# Minibinder design against a Methanobrevibacter DUF4065 domain-containing protein

Target sequence: MSFKLSAKDFVLLLLNSDNQKPIKGNLFIQKEMFLIVEEVWPELKEELQFKAYDYGPYSHVLVNILKELCKDFLVNFEDSEGNIYSITKQGQMYLEDIEFPEGIEKKVNNLKVGSNKLGYKGLLRYVYFSYPEFTINSKIKDEVLGE

Starting 70-residue minibinder: MEEAYRRLQEAAESPDGVAPFDPELRELLEDNSFLKNPRDGTYAVQLPNGDKVIVRATEDRVTILSVIRQ

The two are predicted to dock like this:
Amino acid sequence: MSFKLSAKDFVLLLLNSDNQKPIKGNLFIQKEMFLIVEEVWPELKEELQFKAYDYGPYSHVLVNILKELCKDFLVNFEDSEGNIYSITKQGQMYLEDIEFPEGIEKKVNNLKVGSNKLGYKGLLRYVYFSYPEFTINSKIKDEVLGE
Amino acid sequence: MEEAYRRLQEAAESPDGVAPFDPELRELLEDNSFLKNPRDGTYAVQLPNGDKVIVRATEDRVTILSVIRQ
């Protein structure tokens, strides 16, 4: 474990950010956590193992972490409108015991707000332009970058 | 006056999609971007008209990579 901060800690921080607005869609949470790895806390890179897949960067480890957080009642998951993730009260209490370095909470909050401003297409374009090494297996690269 | 924002918005509407990367635009991107890539100078900024732009600041120019319309 990196010093006290794990991928679980950052998933909870992400979900708690921006007034706990739920994250809708596996695309969003995968790309938002990818951006946390690349732009906020690179030490997560070894834990999350993002790889270049057919829709850009993706982490199978993150899928398992989300399942574990749901099993532990720290994260709520609803699939009625497309895989909606939100933090629970227990998740908020868990997060209260975690100390993030100065500025990290603000960076994650700004990232979540910014990702939402971009929306689906904008977030993919930002990731593809910023991290071309993760686009090498993409089946949609020309559509994302050409628009 | 938000001259830097105006120049960025004009670049976003231009077929060339380029603006000079002067000190005012540098300050705009550093202080007002909602996403900043530390590796290659890519920024995401909201324009006054509500559009979002993804830009790359390299050398002495800013290039518009994407415009996400409101």
């Amino acid at each position: 474990m990196s010093f006290k901060l794990s991928a679980k800690d950052f998933v909870l921080l992400l979900l708690n950010s921006d007034n706990q607005k739920p994250i809708k869609g596996n695309l969003f949470i995968q790309k938002e956590m990818f951006l946390i790895v690349e732009e906020v806390w690179p030490e997560l890179k070894e834990e999350l193992q993002f790889k270049a897949y057919d829709y850009g960067p993706y982490s199978h480890v993150l899928v398992n972490i989300l399942k574990e957080l749901c099993k532990d009642f720290l994260v709520n998951f609803e699939d009625s409108e497309g895989n909606i993730y939100s933090i629970t009260k227990q998740g908020q209490m868990y997060l209260e015991d975690i100390e993030f370095p100065e500025g990290i909470e603000k960076k994650v909050n700004n990232l979540k707000v910014g990702s939402n401003k971009l929306g689906y297409k904008g977030l993919l374009r930002y990731v593809y332009f910023s991290y071309p090494e993760f686009t090498i297996n993409s089946k949609i690269k020309d559509e994302v970058l050409g628009e | 006056m938000e001259e830097a924002y105006r120049r960025l918005q004009e670049a976003a509407e231009s077929p060339d999609g380029v603006a000079p990367f002067d000190p005012e635009l540098r300050e705009l991107l550093e202080d007002n971007s909602f996403l900043k890539n530390p590796r290659d100078g890519t920024y995401a900024v909201q324009l006054p008209n509500g559009d979002k732009v993804i830009v790359r600041a390299t050398e002495d120019r800013v290039t518009i990579l994407s415009v996400i319309r409101q």

The site on this DUF4065 domain-containing protein was mostly helical. It comprised target residues Leu35 and Glu39 and much of the stretch from Asn110 to Glu133, with Tyr131 in a loop. All structures and binding outcomes here were computed, and none was measured in the lab.

Each candidate was made by substituting binder residues in the running best, and its substitutions were carried forward only where stated. The first running best was the starting design, which had no reliable modelled position on the target.

## 1. Asn37 to Tyr, Lys52 to Gly

In terms of predicted binding, Asn37 to Tyr with Lys52 to Gly was a step backward from the running best. The pair added an aromatic ring to the binder's second strand and removed a charged side chain from its fourth. Glycine tends to destabilize strands, but neither design docked convincingly, so no contacts could explain the result.

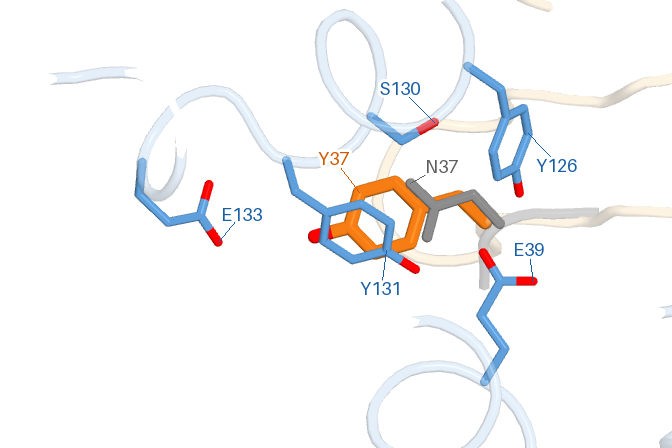
Asn37 to Tyr with target Glu39, Tyr126 and Tyr131; in the close-ups, old side chains are gray, new ones orange and target residues blue. Only one of the repeated predictions is pictured each time, with dashes for its possible hydrogen bonds; some don't hold up in repeat predictions, and the text doesn't count them.

## 2. Ala44 to Ile, Ser66 to Val

The prediction for Ala44 to Ile with Ser66 to Val was, in a word, worse. Small residues on the third and fifth strands gave way to branched, hydrophobic ones. Such side chains generally suit strands, yet they produced no dependable interface here.

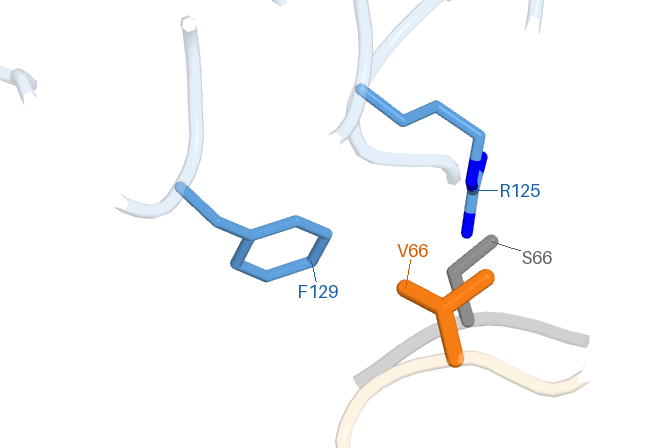
Ser66 to Val with target Arg125 and Phe129.

## 3. Leu35 to Glu, Ala44 to Ser

With binder Leu35 changed to Glu and Ala44 to Ser, modelled binding was weaker than for the running best. Both substitutions made the strands more polar, and polar groups are costly to bury without a partner. The binding mode stayed unresolved, so that explanation was only a possibility.

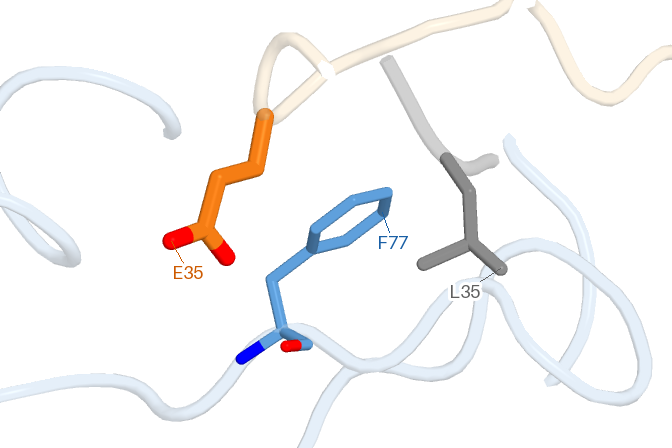
Binder Leu35 to Glu with target Phe77, the old binder laid onto the new pose.

## 4. Ile54 to Val, Ile68 to Arg

The computed binding call for Ile54 to Val with Ile68 to Arg was a loss. One substitution shortened a hydrophobic side chain on the fourth strand, and the other put a charge on the fifth. Both eroded the nonpolar strand surface, though no specific lost contact could be identified.

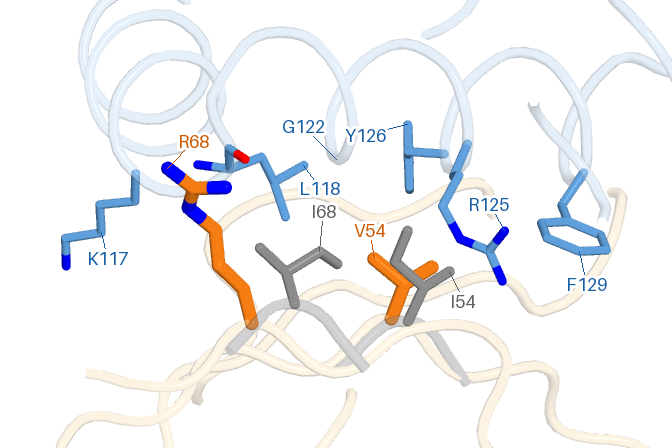
Ile54 to Val and Ile68 to Arg with target Leu118, Arg125 and Tyr126.

## 5. Arg39 to Trp, Arg56 to Ile

Versus the running best, the variant with Arg39 to Trp and Arg56 to Ile was predicted to be the weaker binder. It traded two positive charges, in a loop and on the fourth strand, for hydrophobic bulk. The added bulk did not settle the binder onto the target.

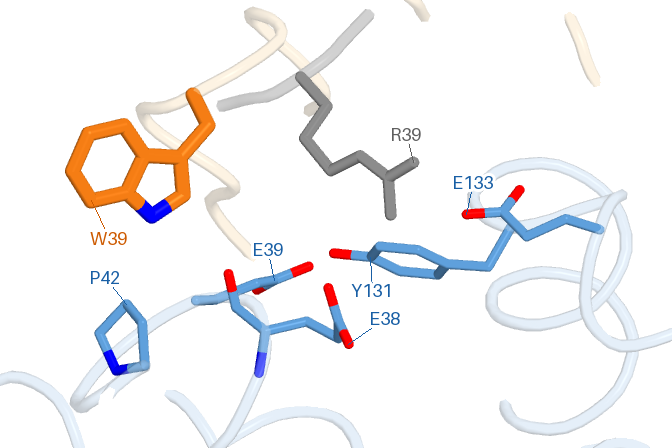
Arg39 to Trp with target Glu38, Glu39, Tyr131 and Glu133.

## 6. Thr42 to Lys, Ala44 to Asn

The binder carrying Thr42 to Lys and Ala44 to Asn underperformed the running best in predicted binding. Residues two apart on a strand point the same way, so this pair placed a charge and an amide together on one face of the third strand. Their partners on the target, if any, remained unknown.

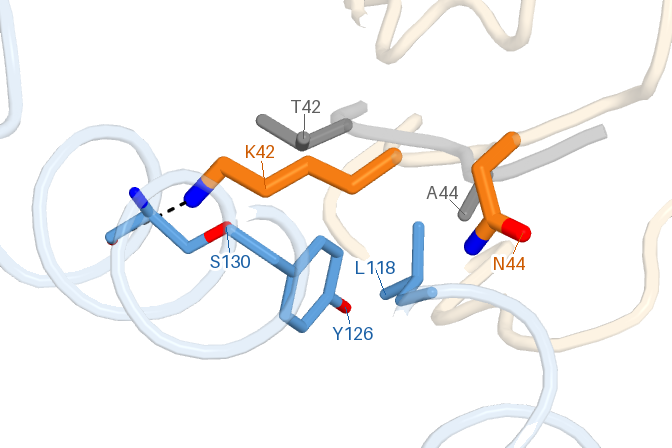
Thr42 to Lys and Ala44 to Asn with target Leu118, Tyr126 and Ser130.

## 7. Ile54 to Ala, Leu65 to Lys

For computed binding, Ile54 to Ala with Leu65 to Lys was a setback relative to the running best. The fourth and fifth strands each lost a large aliphatic side chain. There was again no trustworthy pose, but the result echoed candidate 4, which also reduced the hydrophobic surface of these strands.

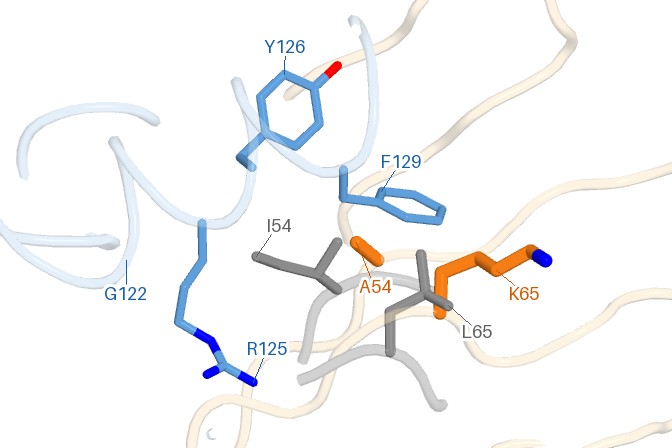
Ile54 to Ala and Leu65 to Lys with target Arg125, Tyr126 and Phe129.

## 8. Lys52 to Arg, Ser66 to Pro

Lys52 to Arg with Ser66 to Pro could be summed up as worse in the prediction. Arginine preserved the charge on the fourth strand, whereas proline removed a backbone hydrogen-bond donor from the fifth. A distorted strand was one plausible cause, although the uncertain docking could not confirm it.

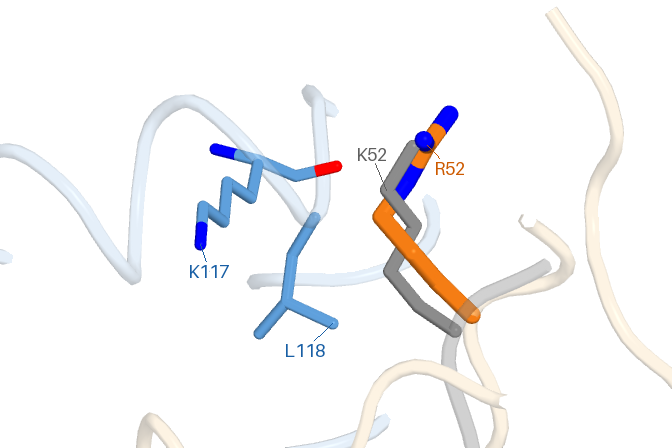
Lys52 to Arg with target Lys117 and Leu118.

## 9. Phe34 to Tyr, Lys36 to Gly, Pro38 to Asn

With Phe34 to Tyr, Lys36 to Gly and Pro38 to Asn in place, expected binding was about the same as for the running best. The set added a hydroxyl to the second strand and probably loosened that strand and the following loop. The binder still had no clear placement, and the starting design was retained.

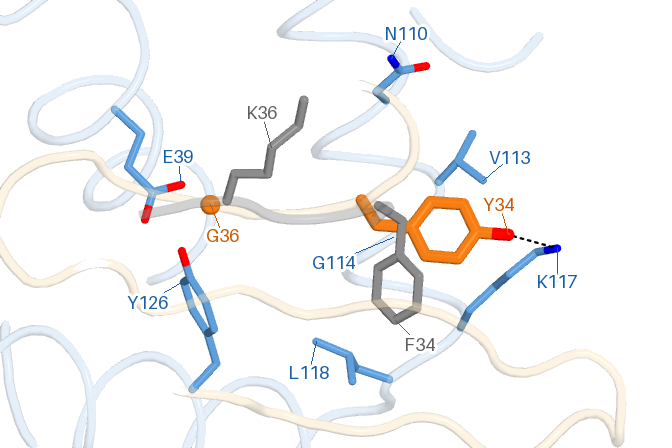
Phe34 to Tyr and Lys36 to Gly with target Glu39, Gly114, Lys117 and Tyr126.

## 10. Arg39 to Lys, Thr42 to Ala, Gln46 to Asp

The binding prediction for Arg39 to Lys, Thr42 to Ala and Gln46 to Asp was a loss. The loop kept its positive charge, while the third strand lost a branched residue and gained an acid. Alanine and aspartate are both poorer strand formers than the residues they replaced, but no reliable contacts were available to locate the problem.

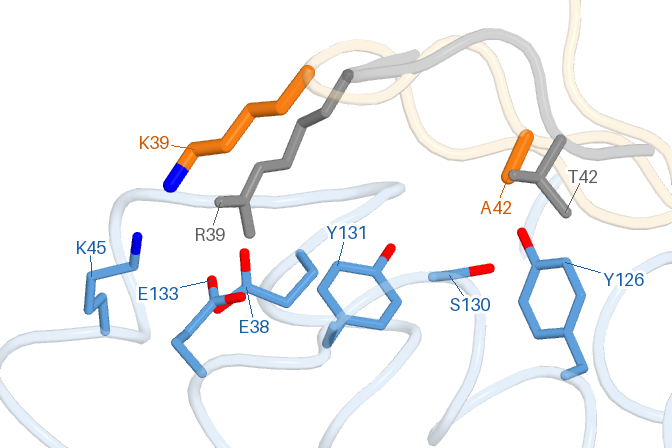
Arg39 to Lys and Thr42 to Ala with target Glu38, Tyr126, Ser130 and Glu133.

## 11. Lys36 to Leu, Ser66 to Ile

Against the running best, the variant with Lys36 to Leu and Ser66 to Ile was modelled as the weaker binder. Polar residues on the second and fifth strands became hydrophobic. As in candidates 2 and 5, extra nonpolar surface failed to define an interface.

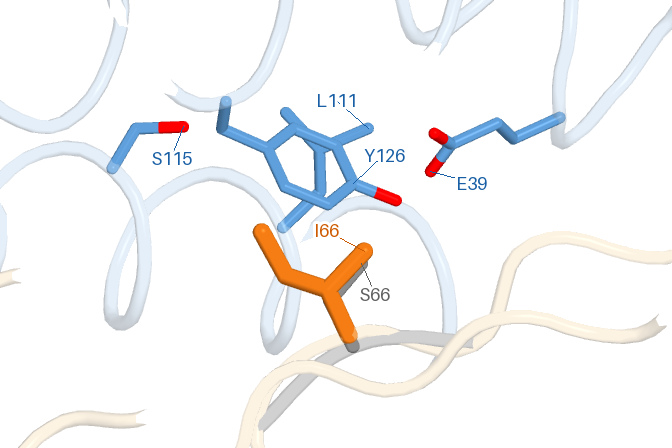
Ser66 to Ile with target Leu111, Ser115 and Tyr126, the old binder laid onto the new pose.

## 12. Asp40 to Arg, Thr42 to Val

The binder carrying Asp40 to Arg and Thr42 to Val far outperformed the running best in predicted binding, and it adopted a well-defined pose. Arg40, in a binder loop, formed a salt bridge with target Glu133, hydrogen-bonded to the backbone of Ser130 and rested against Tyr131. Val42, on the third strand, packed against target Tyr126 and Ser130.

The charge reversal plausibly turned repulsion from Glu133 into attraction. Valine kept threonine's branched shape but replaced its hydroxyl with a methyl, a reasonable match for an aromatic neighbor. Neither substitution was tried alone, so the credit belonged to the pair. This candidate became the running best.

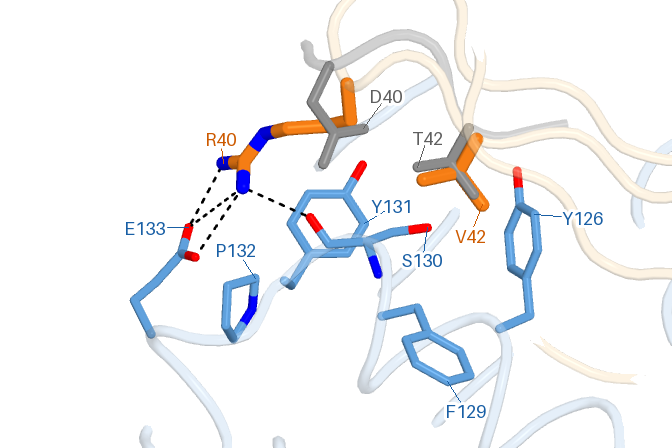
Asp40 to Arg and Thr42 to Val with target Tyr126, Ser130, Tyr131 and Glu133.

## 13. Phe34 to Tyr, Lys36 to Ala, Asn37 to Ala

In terms of modelled binding, Phe34 to Tyr, Lys36 to Ala and Asn37 to Ala together were a large step backward. Tyr34 kept the phenylalanine's contacts with target Gly114, Lys117 and Leu118, and Lys36 had only grazed Glu39 and Tyr126. Asn37, however, had hydrogen-bonded to target Glu39 and Tyr131, and alanine retained neither bond.

Both new alanines made backbone hydrogen bonds to target Tyr126, and binder Ala44 gained contact with it, but this did not compensate. Losing the Asn37 amide seemed the likeliest cause, though it was not tested separately.

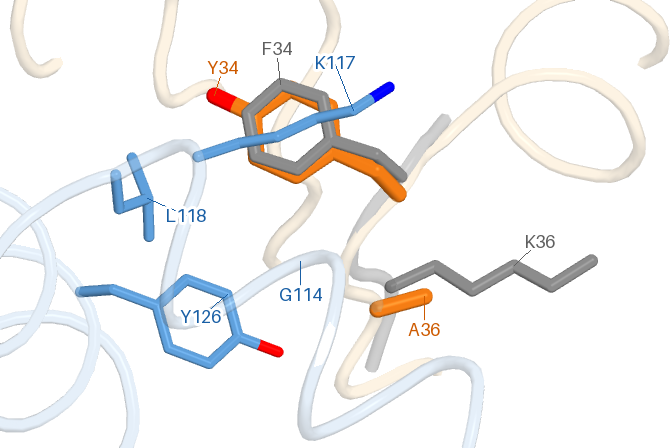
Phe34 to Tyr and Lys36 to Ala with target Gly114, Lys117, Leu118 and Tyr126.

## 14. Leu35 to Asp, Val42 to Ala, Ala44 to Ile

The computed verdict on binder Leu35 to Asp, Val42 to Ala and Ala44 to Ile was much worse, and the defined pose disappeared. Binder Leu35 had nestled among target Leu111, Gly114, Leu118 and Tyr126, a largely nonpolar setting ill suited to a carboxylate. Alanine at 42 offered less surface to Tyr126 and Ser130 than valine had.

Ala44 had only brushed target Leu118, and whether isoleucine could fit there was obscured by the other two substitutions.

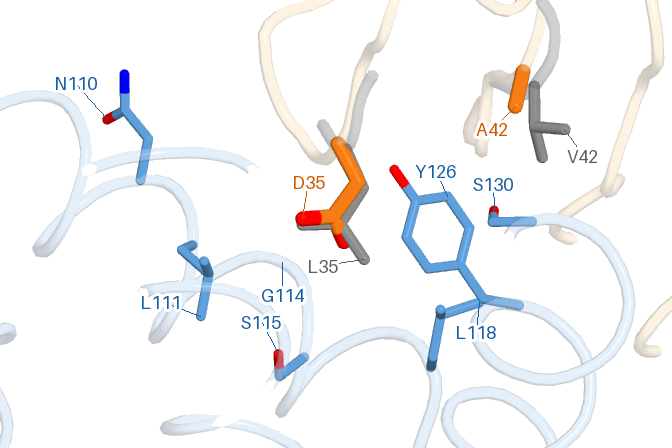
Binder Leu35 to Asp and Val42 to Ala with target Leu111, Leu118 and Tyr126, the variant laid onto the earlier design's pose.

## 15. Met1 to Phe, Phe34 to Tyr, Lys52 to Val

With Met1 to Phe, Phe34 to Tyr and Lys52 to Val in place, predicted binding was stronger than for the running best. Position 1 had no consistent target contact before or after. The ring at 34 kept target Gly114 and Lys117, left Leu118 and reached Asn110 and Val113. Lys52 had lain against target Lys117, and valine kept that contact while adding Leu118, perhaps also relieving repulsion between the two lysines.

Elsewhere, binder Leu35 exchanged target Gly114 and Leu118 for the target's own Leu35. The backbone of binder Lys36 gained hydrogen bonds to Glu39 and Tyr126, while Asn37 lost its bond to Glu39. Tyr34 had also appeared in a neutral candidate and a much poorer one, so it could not be credited alone. All three substitutions entered the running best.

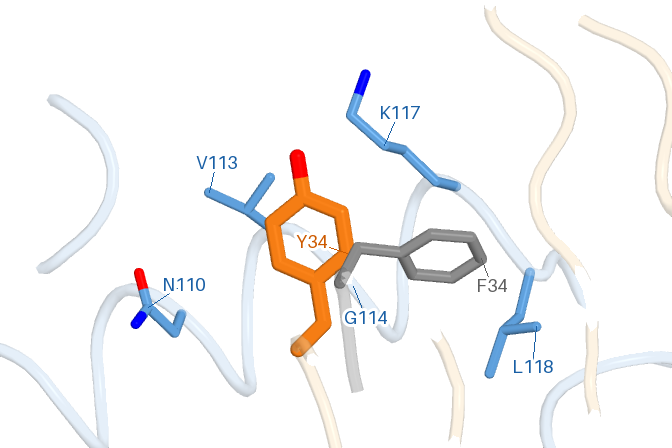
Phe34 to Tyr with target Asn110, Val113, Gly114, Lys117 and Leu118.

## 16. Leu65 to Tyr, Gln70 to Phe

The modelled binding call for Leu65 to Tyr with Gln70 to Phe was a heavy loss. Tyr65 still packed against target Phe129, but the backbone hydrogen bond from position 65 to Arg125 was gone. The terminal Gln70 had lain along target Lys117 and hydrogen-bonded to its backbone, whereas phenylalanine made only glancing contact.

Binder Tyr34 also lost target Asn110, Lys36 lost its backbone bond to Glu39, and Asn37 swapped a bond to the Ser130 backbone for one to Tyr131. These scattered changes suggested that the bulky rings had shifted the binder's seating.

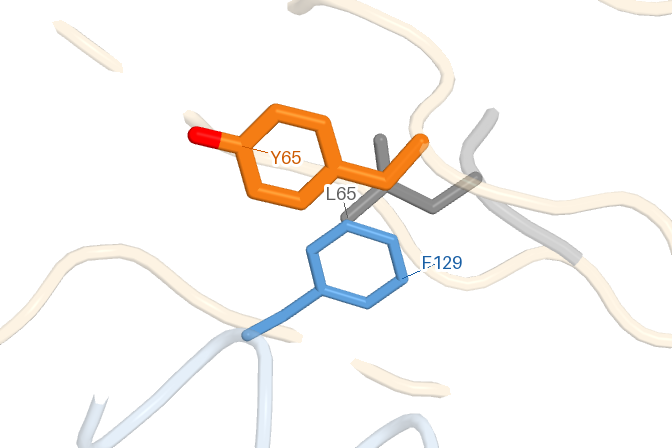
Leu65 to Tyr with target Phe129.

## 17. Val52 to Asn, Ile54 to Thr, Gln70 to Glu

Compared with the running best, the variant with Val52 to Asn, Ile54 to Thr and Gln70 to Glu was expected to be the weaker binder. Asn52 kept target Lys117 but lost Leu118. Ile54 had spanned target Leu118, Arg125 and Tyr126, of which the smaller, polar threonine reached only Tyr126. Glu70 made no lasting contact, and its side chain could not donate a hydrogen bond to the Lys117 backbone as glutamine's could.

Binder Tyr34 moved onto Leu118 and away from Val113 and Lys117, and binder Arg39 lost a salt bridge with Glu133. Poorer nonpolar coverage by the fourth strand probably contributed to the decline.

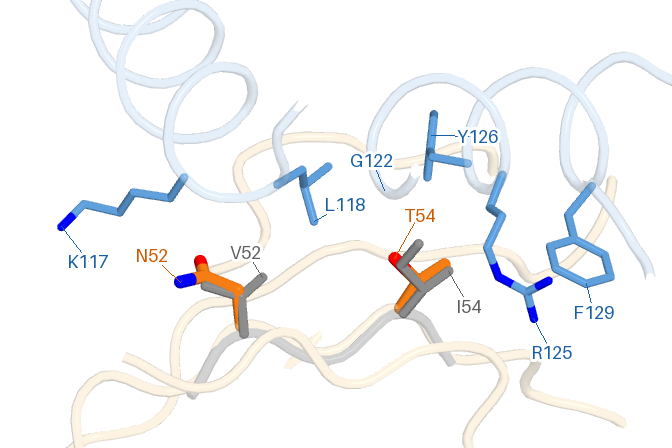
Ile54 to Thr and Val52 to Asn with target Lys117, Leu118, Arg125 and Tyr126.

## 18. Phe21 to Met, Ala44 to Val

The binder carrying Phe21 to Met and Ala44 to Val outperformed the running best in computed binding. Loop position 21 had no persistent target contact in either form. Val44 touched target Leu118 and Tyr126, as alanine had, and its two extra methyl groups may have filled that space more snugly.

No new contacts accounted for the gain, and an indirect effect of Met21 remained possible. Binder Lys36 lost its backbone bond to Glu39, Asn37 stopped packing against Tyr131, and Val52 left Leu118. Both substitutions were carried forward.

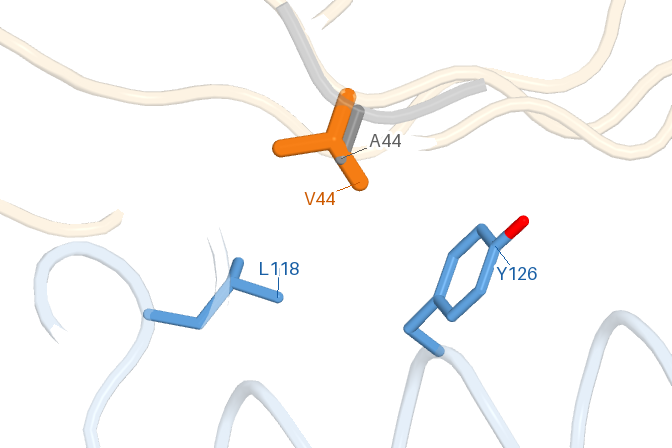
Ala44 to Val with target Leu118 and Tyr126.

## The final design

Candidate 18 was the best overall, with a confidently modelled interface and far better predicted binding than the start. It carried Met1 to Phe, Phe21 to Met, Phe34 to Tyr, Asp40 to Arg, Thr42 to Val, Ala44 to Val and Lys52 to Val.

Final sequence: FEEAYRRLQEAAESPDGVAPMDPELRELLEDNSYLKNPRRGVYVVQLPNGDVVIVRATEDRVTILSVIRQ

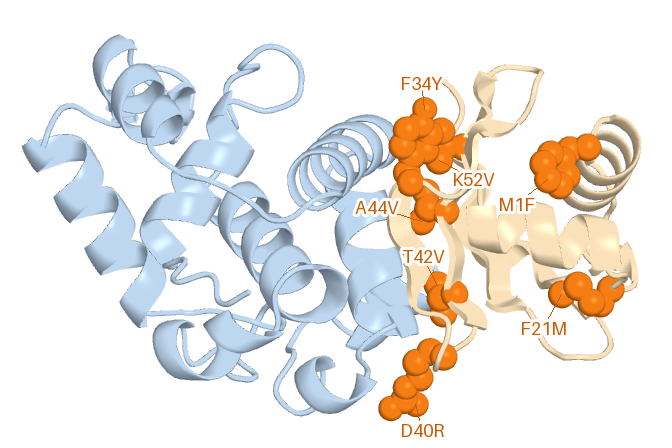
The final complex, with the target pale blue, the binder pale orange and side chains that differ from the start as orange spheres.

## What the target wanted from a binder

The predictions favored a face of strands with an aliphatic center laid over target Leu118, Tyr126 and Phe129. Binder Val42, Val44, Ile54, Leu65 and Ile68 supplied that center, and binder Leu35 extended it to target Leu35 and Leu111. Beside it, an aromatic ring at 34 lay along the target helix from Asn110 to Lys117, and a small hydrophobic residue at 52 met Lys117.

Around the rim, the models favored polar partners. Binder Arg40 paired with target Glu133, Asn37 bonded to the Ser130 backbone, Ser66 to Arg125, and Gln46 and Gln70 to Lys117. Backbone hydrogen bonds tied binder Lys36 and Asn37 to target Tyr126, and Leu65 to Arg125.

Because substitutions always came in groups, the cautions applied to combinations. The predictions disfavored those that put charged or polar residues at binder positions 35, 44 or 54, shrank 42 or 54, stripped the amides from 37 or 70, or placed bulky rings at 65 and 70.